The nanobody covered a patch of the bacterial twitching motility protein PilT where the largely nonpolar face of a helix lies beside short strands and the C-terminal tail, with charged side chains around the rim.

PilT target: MSGLTYDTGALIAAEANDRLLWSLHSAALTHGIVPTVPAGVLGEVWRGGPQHNLSRALKGCRIEPLVESRARAIGVLAASSGLDDTVDLAVTEGALRRGDAVVTSNRSDIELAAGGQRIVIHDV

Starting nanobody: EVQLVESGGGLVQAGESLRLSCAASGSISSILLVGWYRQPPGKQREGVAAIIYDGKTDYAESVKGRFAISKANAKNTVYLQMNSLRPEDTAVYYCKVFSLEAEYWGQGTQVTVSS

This is the structural model for those sequences.
């Protein structure tokens, strides 16, 4: 089943109360999709609160921890893509593995990390 | 392949109205939302309005109360009614269908609002 992975830009938009991001998030939840947030993405946006909109968005998401198997898969993708941005690689690796669309404000970073692999990207 | 085609753009004076249309050339499955975005000159593309598959709508604060998104399912078309236009609404307007399996963007239609 296809799903959604949120990158840092998606969560920044959520905290900023972006109405198109929130419409997408609401539609996903109503459609039975639980978006995935890699833990590194959370680390890029969380600053100890209060971040009320971000907290609300995260309640509907699954946080994917960076365990050893994920870190190794990220390293393989880094080698093939030539990138070393661990967070972009984590987003991309997870989305490719799950068959997710990536929700992002920076399409080019995700495309570069994918290294020519097909990935569905939705701009926010 | 399905294509989205926008129409209805043009040059208008401040305070006037325009209605944009976005027509799909075929069926798109697994639609979560249809959105209108705009790219003002020299700026990044920004979201304007959305309608999700259950009909609920939402709007950017800058257009709320002036713009209305709607759909005509029999015509496979989404509309953006733009009232009380301002010079800052000048942009290329794009429709986008957010589908779980693919992204679809229109090629854009120019809206220019003179003061």
């Amino acid at each position: 089943m296809s799903g959604l992975t949120y990158d840092t830009g998606a969560l920044i938009a959520a905290e900023a109360n972006d109405r198109l991001l929130w419409s997408l998030h609401s539609a996903a939840l109503t459609h039975g999709i639980v978006p995935t947030v890699p833990a590194g993405v959370l680390g890029e946006v969380w600053r100890g609160g209060p971040q009320h909109n971000l907290s609300r968005a995260l309640k509907g998401c699954r946080i994917e921890p960076l365990v050893e198997s994920r870190a190794r898969a990220i390293g393989v993708l880094a080698a093939s893509s030539g990138l070393d941005d661990t967070v972009d690689l984590a987003v991309t690796e997870g989305a490719l593995r799950r068959g997710d669309a990536v929700v992002t404000s920076n399409r080019s970073d995700i495309e570069l990390a994918a290294g020519g692999q097909r990935i569905v990207i939705h701009d926010v | 392949e399905v294509q989205l085609v926008e129409s209805g753009g043009g040059l208008v004076q401040a305070g006037e109205s325009l209605r944009l249309s976005c027509a799909a050339s075929g069926s798109i499955s697994s639609i979560l939302l249809v959105g209108w975005y705009r790219q003002p000159p020299g700026k990044q593309r920004e979201g304007v309005a959305a309608i999700i598959y259950d009909g609920k709508t939402d709007y950017a604060e800058s257009v709320k109360g002036r713009f209305a998104i709607s759909k005509a399912n029999a015509k496979n078309t989404v509309y953006l009614q733009m009232n009380s236009l301002r010079p800052e609404d000048t942009a290329v307007y794009y429709c986008k269908v957010f589908s779980l399996e693919a992204e679809y963007w229109g090629q854009g239609t120019q809206v220019t609002v003179s003061s």

Residues are numbered sequentially along each chain, not by an antibody scheme, and all mutations were in the nanobody. Every structure and every effect on binding described here was computed, and none was measured. The starting design served as the first lead.

## Mutant 1: CDR2 aspartate

D58->T was predicted to impair binding severely. D58 had rested against PilT R19 and formed a salt bridge with it, whereas the mutant could not be placed reliably on the target. Threonine is neutral, so the lost charge pairing was the likely cause.

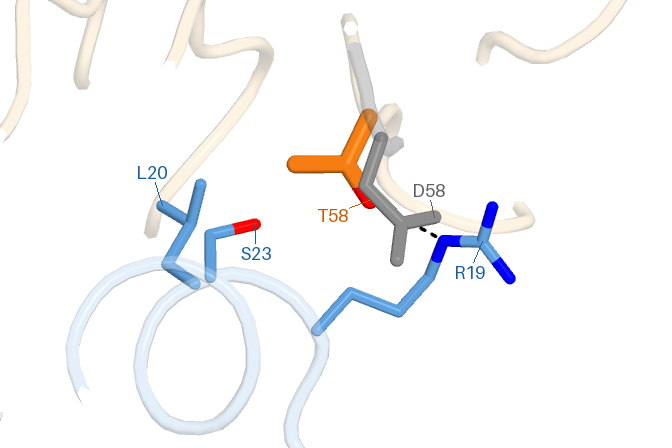
D58->T near PilT R19, L20 and S23, with the old side chain gray, the new one orange and target residues blue. The close-ups each come from a single predicted structure, whose polar contacts are dashed; some don't hold up in repeat predictions, and the text doesn't count them.

## Mutant 2: CDR3 phenylalanine

F98->H underperformed badly in silico. F98 had packed against PilT L4, L24 and H122, and no dependable pose emerged with histidine. Its smaller, more polar ring was probably a poor partner for the leucines.

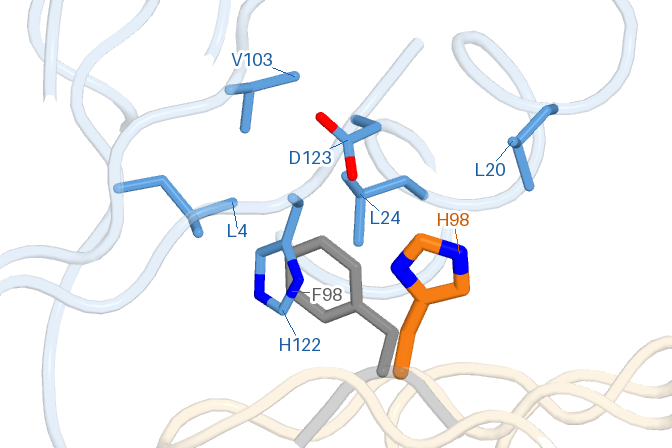
F98->H among PilT L4, L20, L24, V103, H122 and D123.

## Mutant 3: positions 58 and 98

Together, D58->Y and F98->L were computed to be strongly unfavorable. The pair removed both the charge facing PilT R19 and the ring against L4, L24 and H122, and the binding mode became uncertain. This mutant could not separate the two effects.

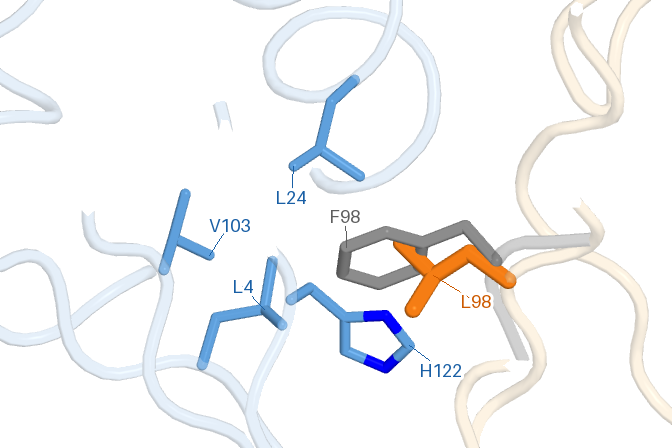
F98->L laid onto the earlier design's pose, with PilT L4, L24, V103 and H122.

## Mutant 4: an acid at 98

With F98->E, predicted binding was greatly impaired, and no trustworthy complex formed. Glutamate offered a carboxylate where a hydrophobic ring had met PilT L4 and L24, and burying a charge among leucines would be expected to be costly.

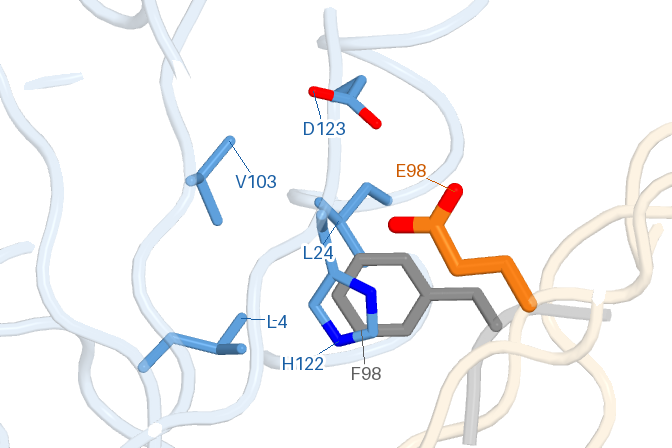
F98->E with PilT L4, L24, V103, H122 and D123.

## Mutant 5: positions 59 and 99

Y59->V combined with S99->F underperformed the current lead by a wide margin in silico. Y59 had only grazed PilT R19, and S99 had no consistent partner, yet the mutant lacked a reliable pose. The old contacts did not explain this.

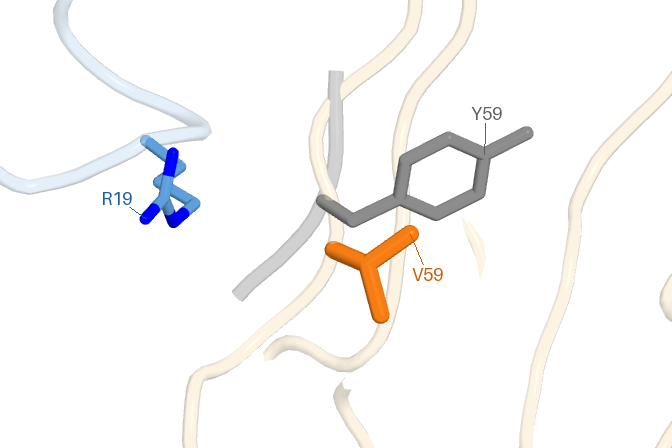
Y59->V beside PilT R19.

## Mutant 6: two CDR3 positions

The pairing of F98->Y with E103->N was computed to be highly unfavorable, leaving the pose unresolved. Tyrosine added a hydroxyl to the ring that had met PilT L4, L24 and H122. Asparagine removed the charge that had paired with PilT R107, though also a possible repulsion from D123. Either mutation could have been responsible.

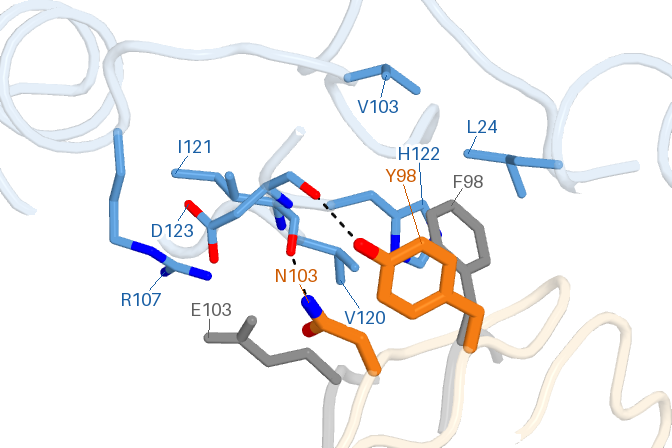
E103->N and F98->Y with PilT L24, V103, R107 and V120 through D123.

## Mutant 7: positions 30 and 59

S30->N and Y59->G were jointly predicted to improve binding, and this mutant became the current lead. Position 30 in CDR1 made no lasting target contact with either side chain, and position 59 in CDR2 merely brushed PilT R19 before and after. The contacts did not account for the gain, and neither mutation could be credited alone.

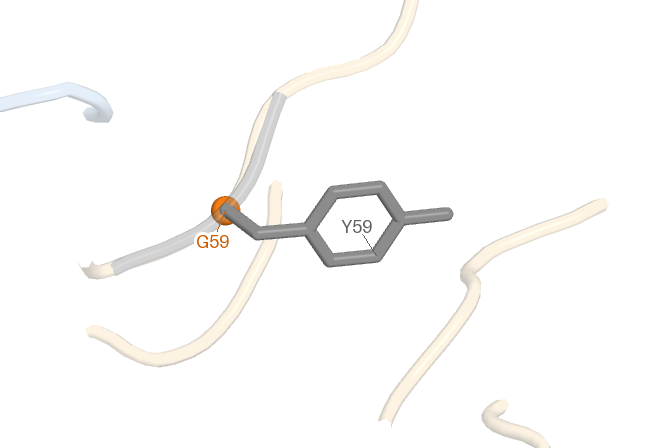
Y59->G, with no target residue close enough to be drawn.

## Mutant 8: positions 52 and 103

I52->V with E103->R underperformed heavily in silico and gave no convincing pose. I52 had packed on PilT S23 and A27, while E103 had formed a salt bridge with R107 and a hydrogen bond to the D123 backbone. Placing a positive charge opposite R107 was a plausible cause, but the shorter side chain at 52 was not tested separately.

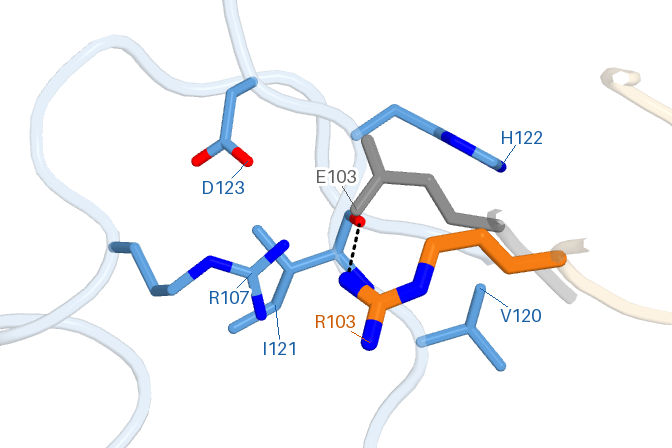
E103->R with PilT R107 and V120 through D123.

## Mutant 9: leucine at 98

On its own, F98->L was predicted to impair binding sharply. In the current lead, F98 touched PilT L4, L24, A101 and H122; with leucine, the nanobody could not be positioned reliably. Hydrophobicity alone seemed insufficient, suggesting that the size and flat shape of the ring mattered.

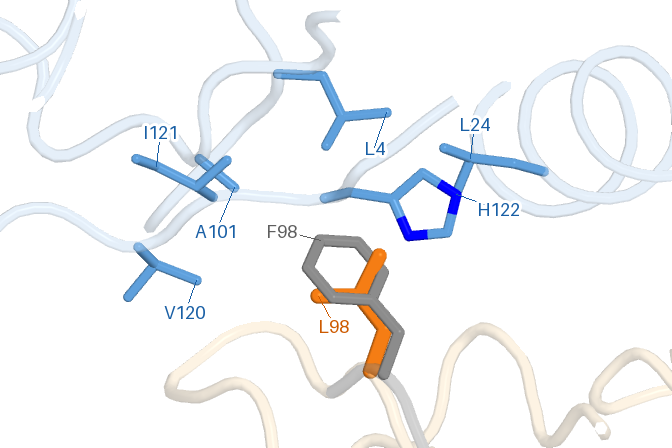
F98->L among PilT L4, L24, A101, V120, I121 and H122.

## Mutant 10: positions 58 and 96

D58->A plus K96->L was computed to be very unfavorable, with no credible pose. Alanine could not keep the salt bridge to PilT R19, and leucine could not reproduce the hydrogen bonds from K96 to PilT H122 and the D123 backbone. The result fitted the earlier losses at 58 but left the importance of K96 unsettled.

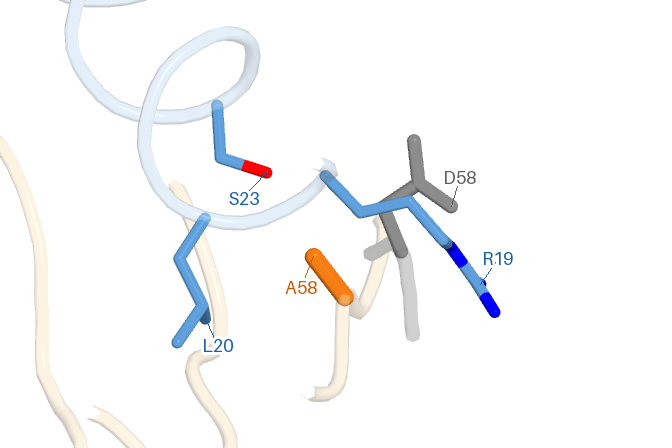
D58->A near PilT R19, L20 and S23.

## Mutant 11: CDR3 leucine

L100->N fell far behind the current lead in silico. L100 had packed against PilT S2 and I33. N100 stayed against S2 and made a backbone hydrogen bond to it, but lost I33. Meanwhile, nanobody K96 lost its bond to the PilT D123 backbone and came near the like charge of R107. The new polar contact apparently could not repay these costs.

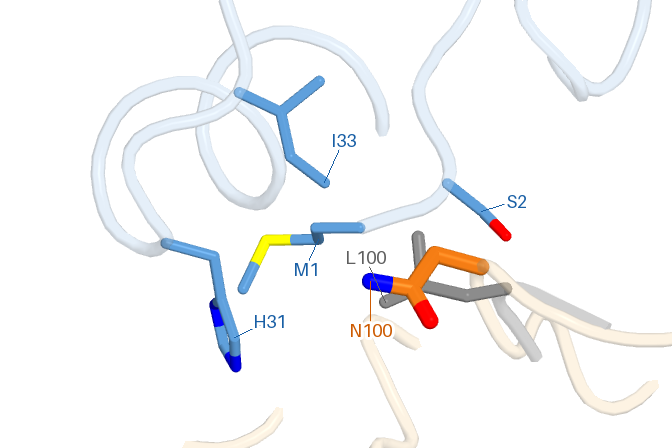
L100->N with PilT M1, S2, H31 and I33.

## Mutant 12: arginine at 53

Y53->R was computed to be unfavorable. This CDR2 tyrosine had lain against PilT A27, T30 and H31 and hydrogen-bonded to the backbone of the latter two. Arginine made a hydrogen bond to H31 but gave up the packing, which suggested that covering this end of the helix was worth more than a polar link.

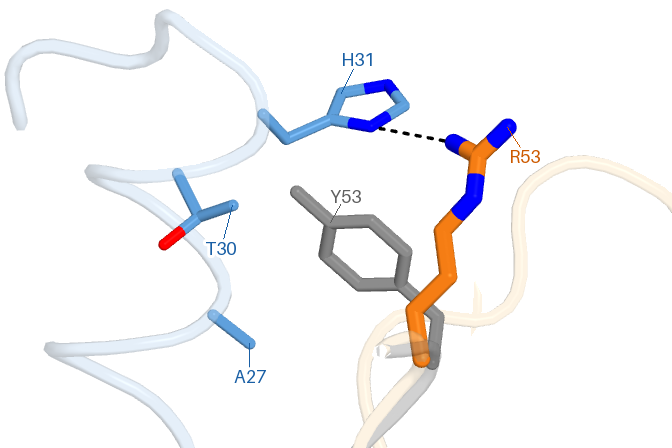
Y53->R beside PilT A27, T30 and H31.

## Mutant 13: phenylalanine at 53

Y53->F outperformed the current lead in silico and replaced it. The ring still packed on PilT A27, T30 and H31, although the backbone hydrogen bonds disappeared with the hydroxyl. Those bonds may not have repaid the cost of stripping water from the hydroxyl, leaving the ring as the useful part.

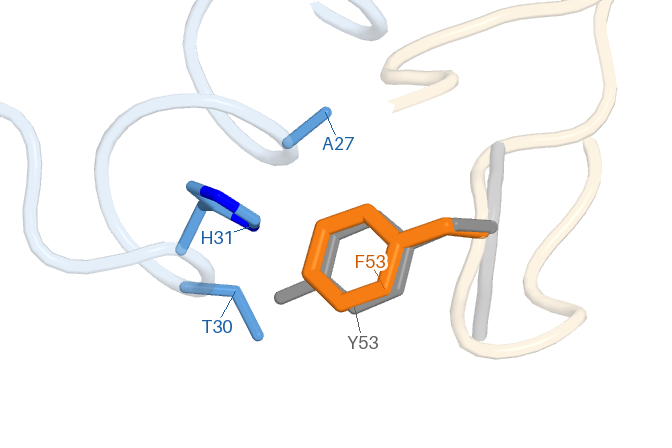
Y53->F beside PilT A27, T30 and H31.

## Mutant 14: CDR1 leucine

L32->F was predicted to impair binding. L32 had packed on PilT L24 and H31, and phenylalanine reached A27, A28 and I33 as well. Elsewhere, however, nanobody Y37 lost PilT L20, and nanobody K96 and E103 lost their bonds to the D123 backbone. K96 instead bonded to the PilT I121 backbone and approached the like charge of R107. The bulkier ring seemed to gain local contact by unsettling the wider interface.

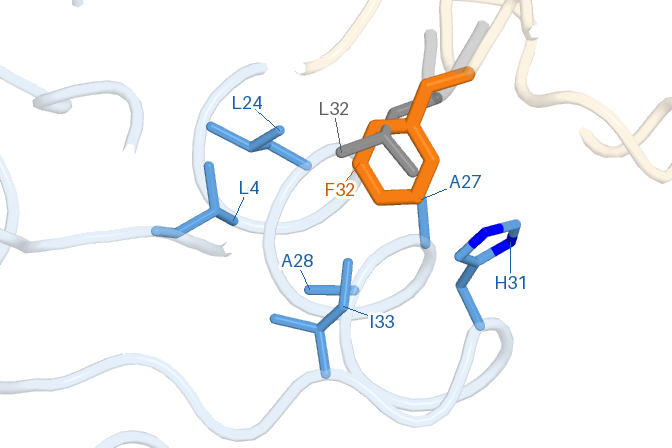
L32->F among PilT L4, L24, A27, A28, H31 and I33.

## Mutant 15: neighbors in CDR2

I52->L together with F53->S underperformed in silico. Leucine kept the packing on PilT S23 and A27, and nanobody L32 gained contact with A27, but serine scarcely reached H31 and left A27 and T30. The missing ring was the likelier cause, though the mutations were not separated.

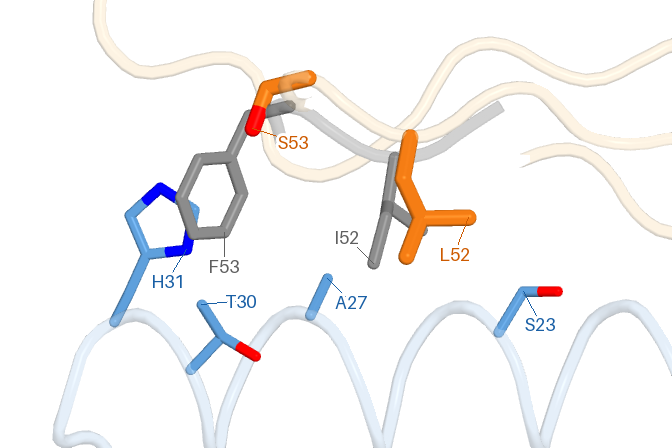
I52->L and F53->S with PilT S23, A27, T30 and H31.

## Mutant 16: leucine at 98 with F53

F98->L, now in the lead carrying F53, was computed to be strongly unfavorable. Packing on PilT L4, L24, A101 and H122 again gave way to an uncertain pose. The change in CDR2 had evidently not made the CDR3 ring dispensable.

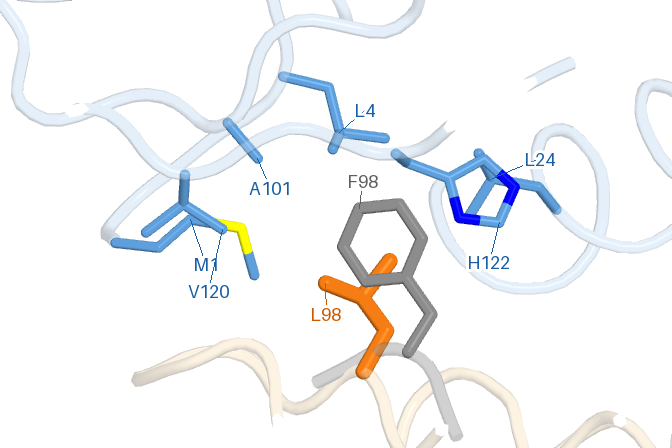
F98->L with PilT M1, L4, L24, A101, V120 and H122.

## Mutant 17: glutamate at 98 with F53

In the same background, F98->E was predicted to impair binding greatly. This time a pose emerged, in which E98 packed on and hydrogen-bonded to PilT H122 but abandoned L4, L24 and A101. Nanobody S99 gained a backbone hydrogen bond to H122, while K96 lost H122 and L100 lost PilT S2. Polar bonds appeared to be a poor exchange for the ring's packing.

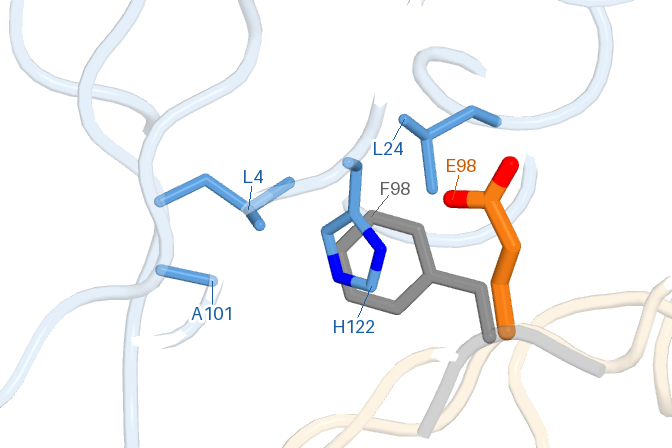
F98->E with PilT L4, L24, A101 and H122.

## Mutant 18: threonine at 52

I52->T was computed to be favorable and was carried forward. Threonine packed on PilT S23 and A27, as isoleucine had. Nanobody L32 gained PilT I33 and S99 made a backbone hydrogen bond to H122, while K96 lost its bond to H122 and F98 lost PilT L4 and A101. A smaller, partly polar side chain may have suited the neighboring serine and let the nanobody settle differently, but these mixed changes gave no clear explanation.

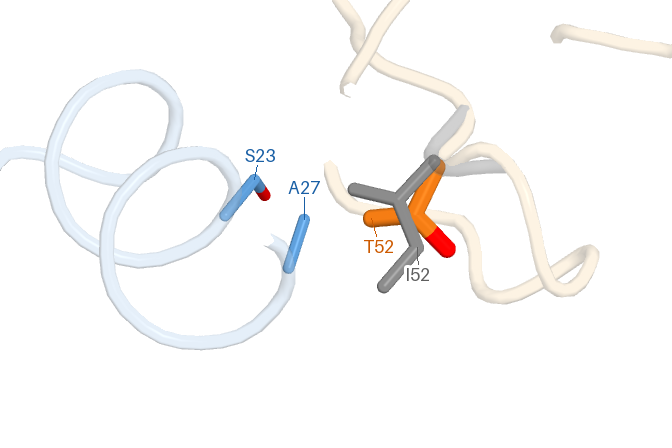
I52->T beside PilT S23 and A27.

## What the predictions favor on PilT

The last mutant was the best overall. It carried S30->N, I52->T, Y53->F and Y59->G, had a confidently modelled interface, and far outperformed the starting design in silico.

Final nanobody: EVQLVESGGGLVQAGESLRLSCAASGSISNILLVGWYRQPPGKQREGVAAITFDGKTDGAESVKGRFAISKANAKNTVYLQMNSLRPEDTAVYYCKVFSLEAEYWGQGTQVTVSS

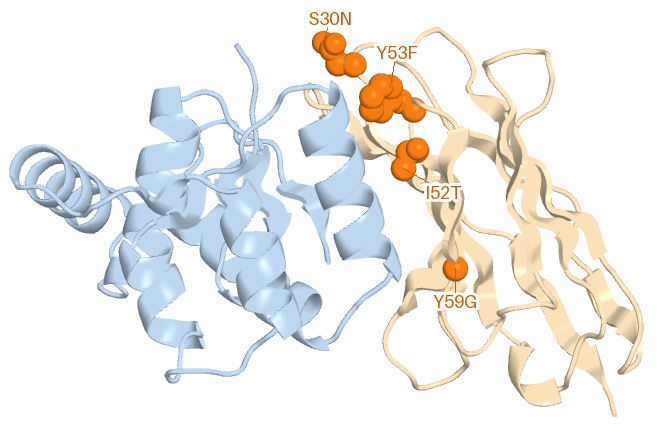
The final complex, with PilT pale blue, the nanobody pale orange and the side chains that differ from the start as orange spheres.

The predictions favored a nonpolar center with charged partners at its edges. Phenylalanine at nanobody position 98, against PilT L24 and H122, beat every replacement tried. Along the helix, the preferred residues were phenylalanine at 53 over PilT A27, T30 and H31, a compact threonine at 52 against S23 and A27, and leucine at 32. Leucine at 100 provided hydrophobic contact with PilT I33.

At the rim, the models favored an acid at 58 facing PilT R19. They were also consistent with keeping E103 opposite PilT R107 and K96 against the D123 backbone, although those residues were only changed in pairs. In the final model, framework R45 also paired with PilT D123, and the backbones of nanobody S99 and E101 bonded to PilT H122 and R118, respectively.

The predictions argued against neutralizing position 58, putting polar or smaller side chains at 98, making 100 polar, removing the ring at 53 or enlarging 32. Extra hydrogen bonds or local contacts tended not to pay when they cost packing or disturbed the rest of the interface.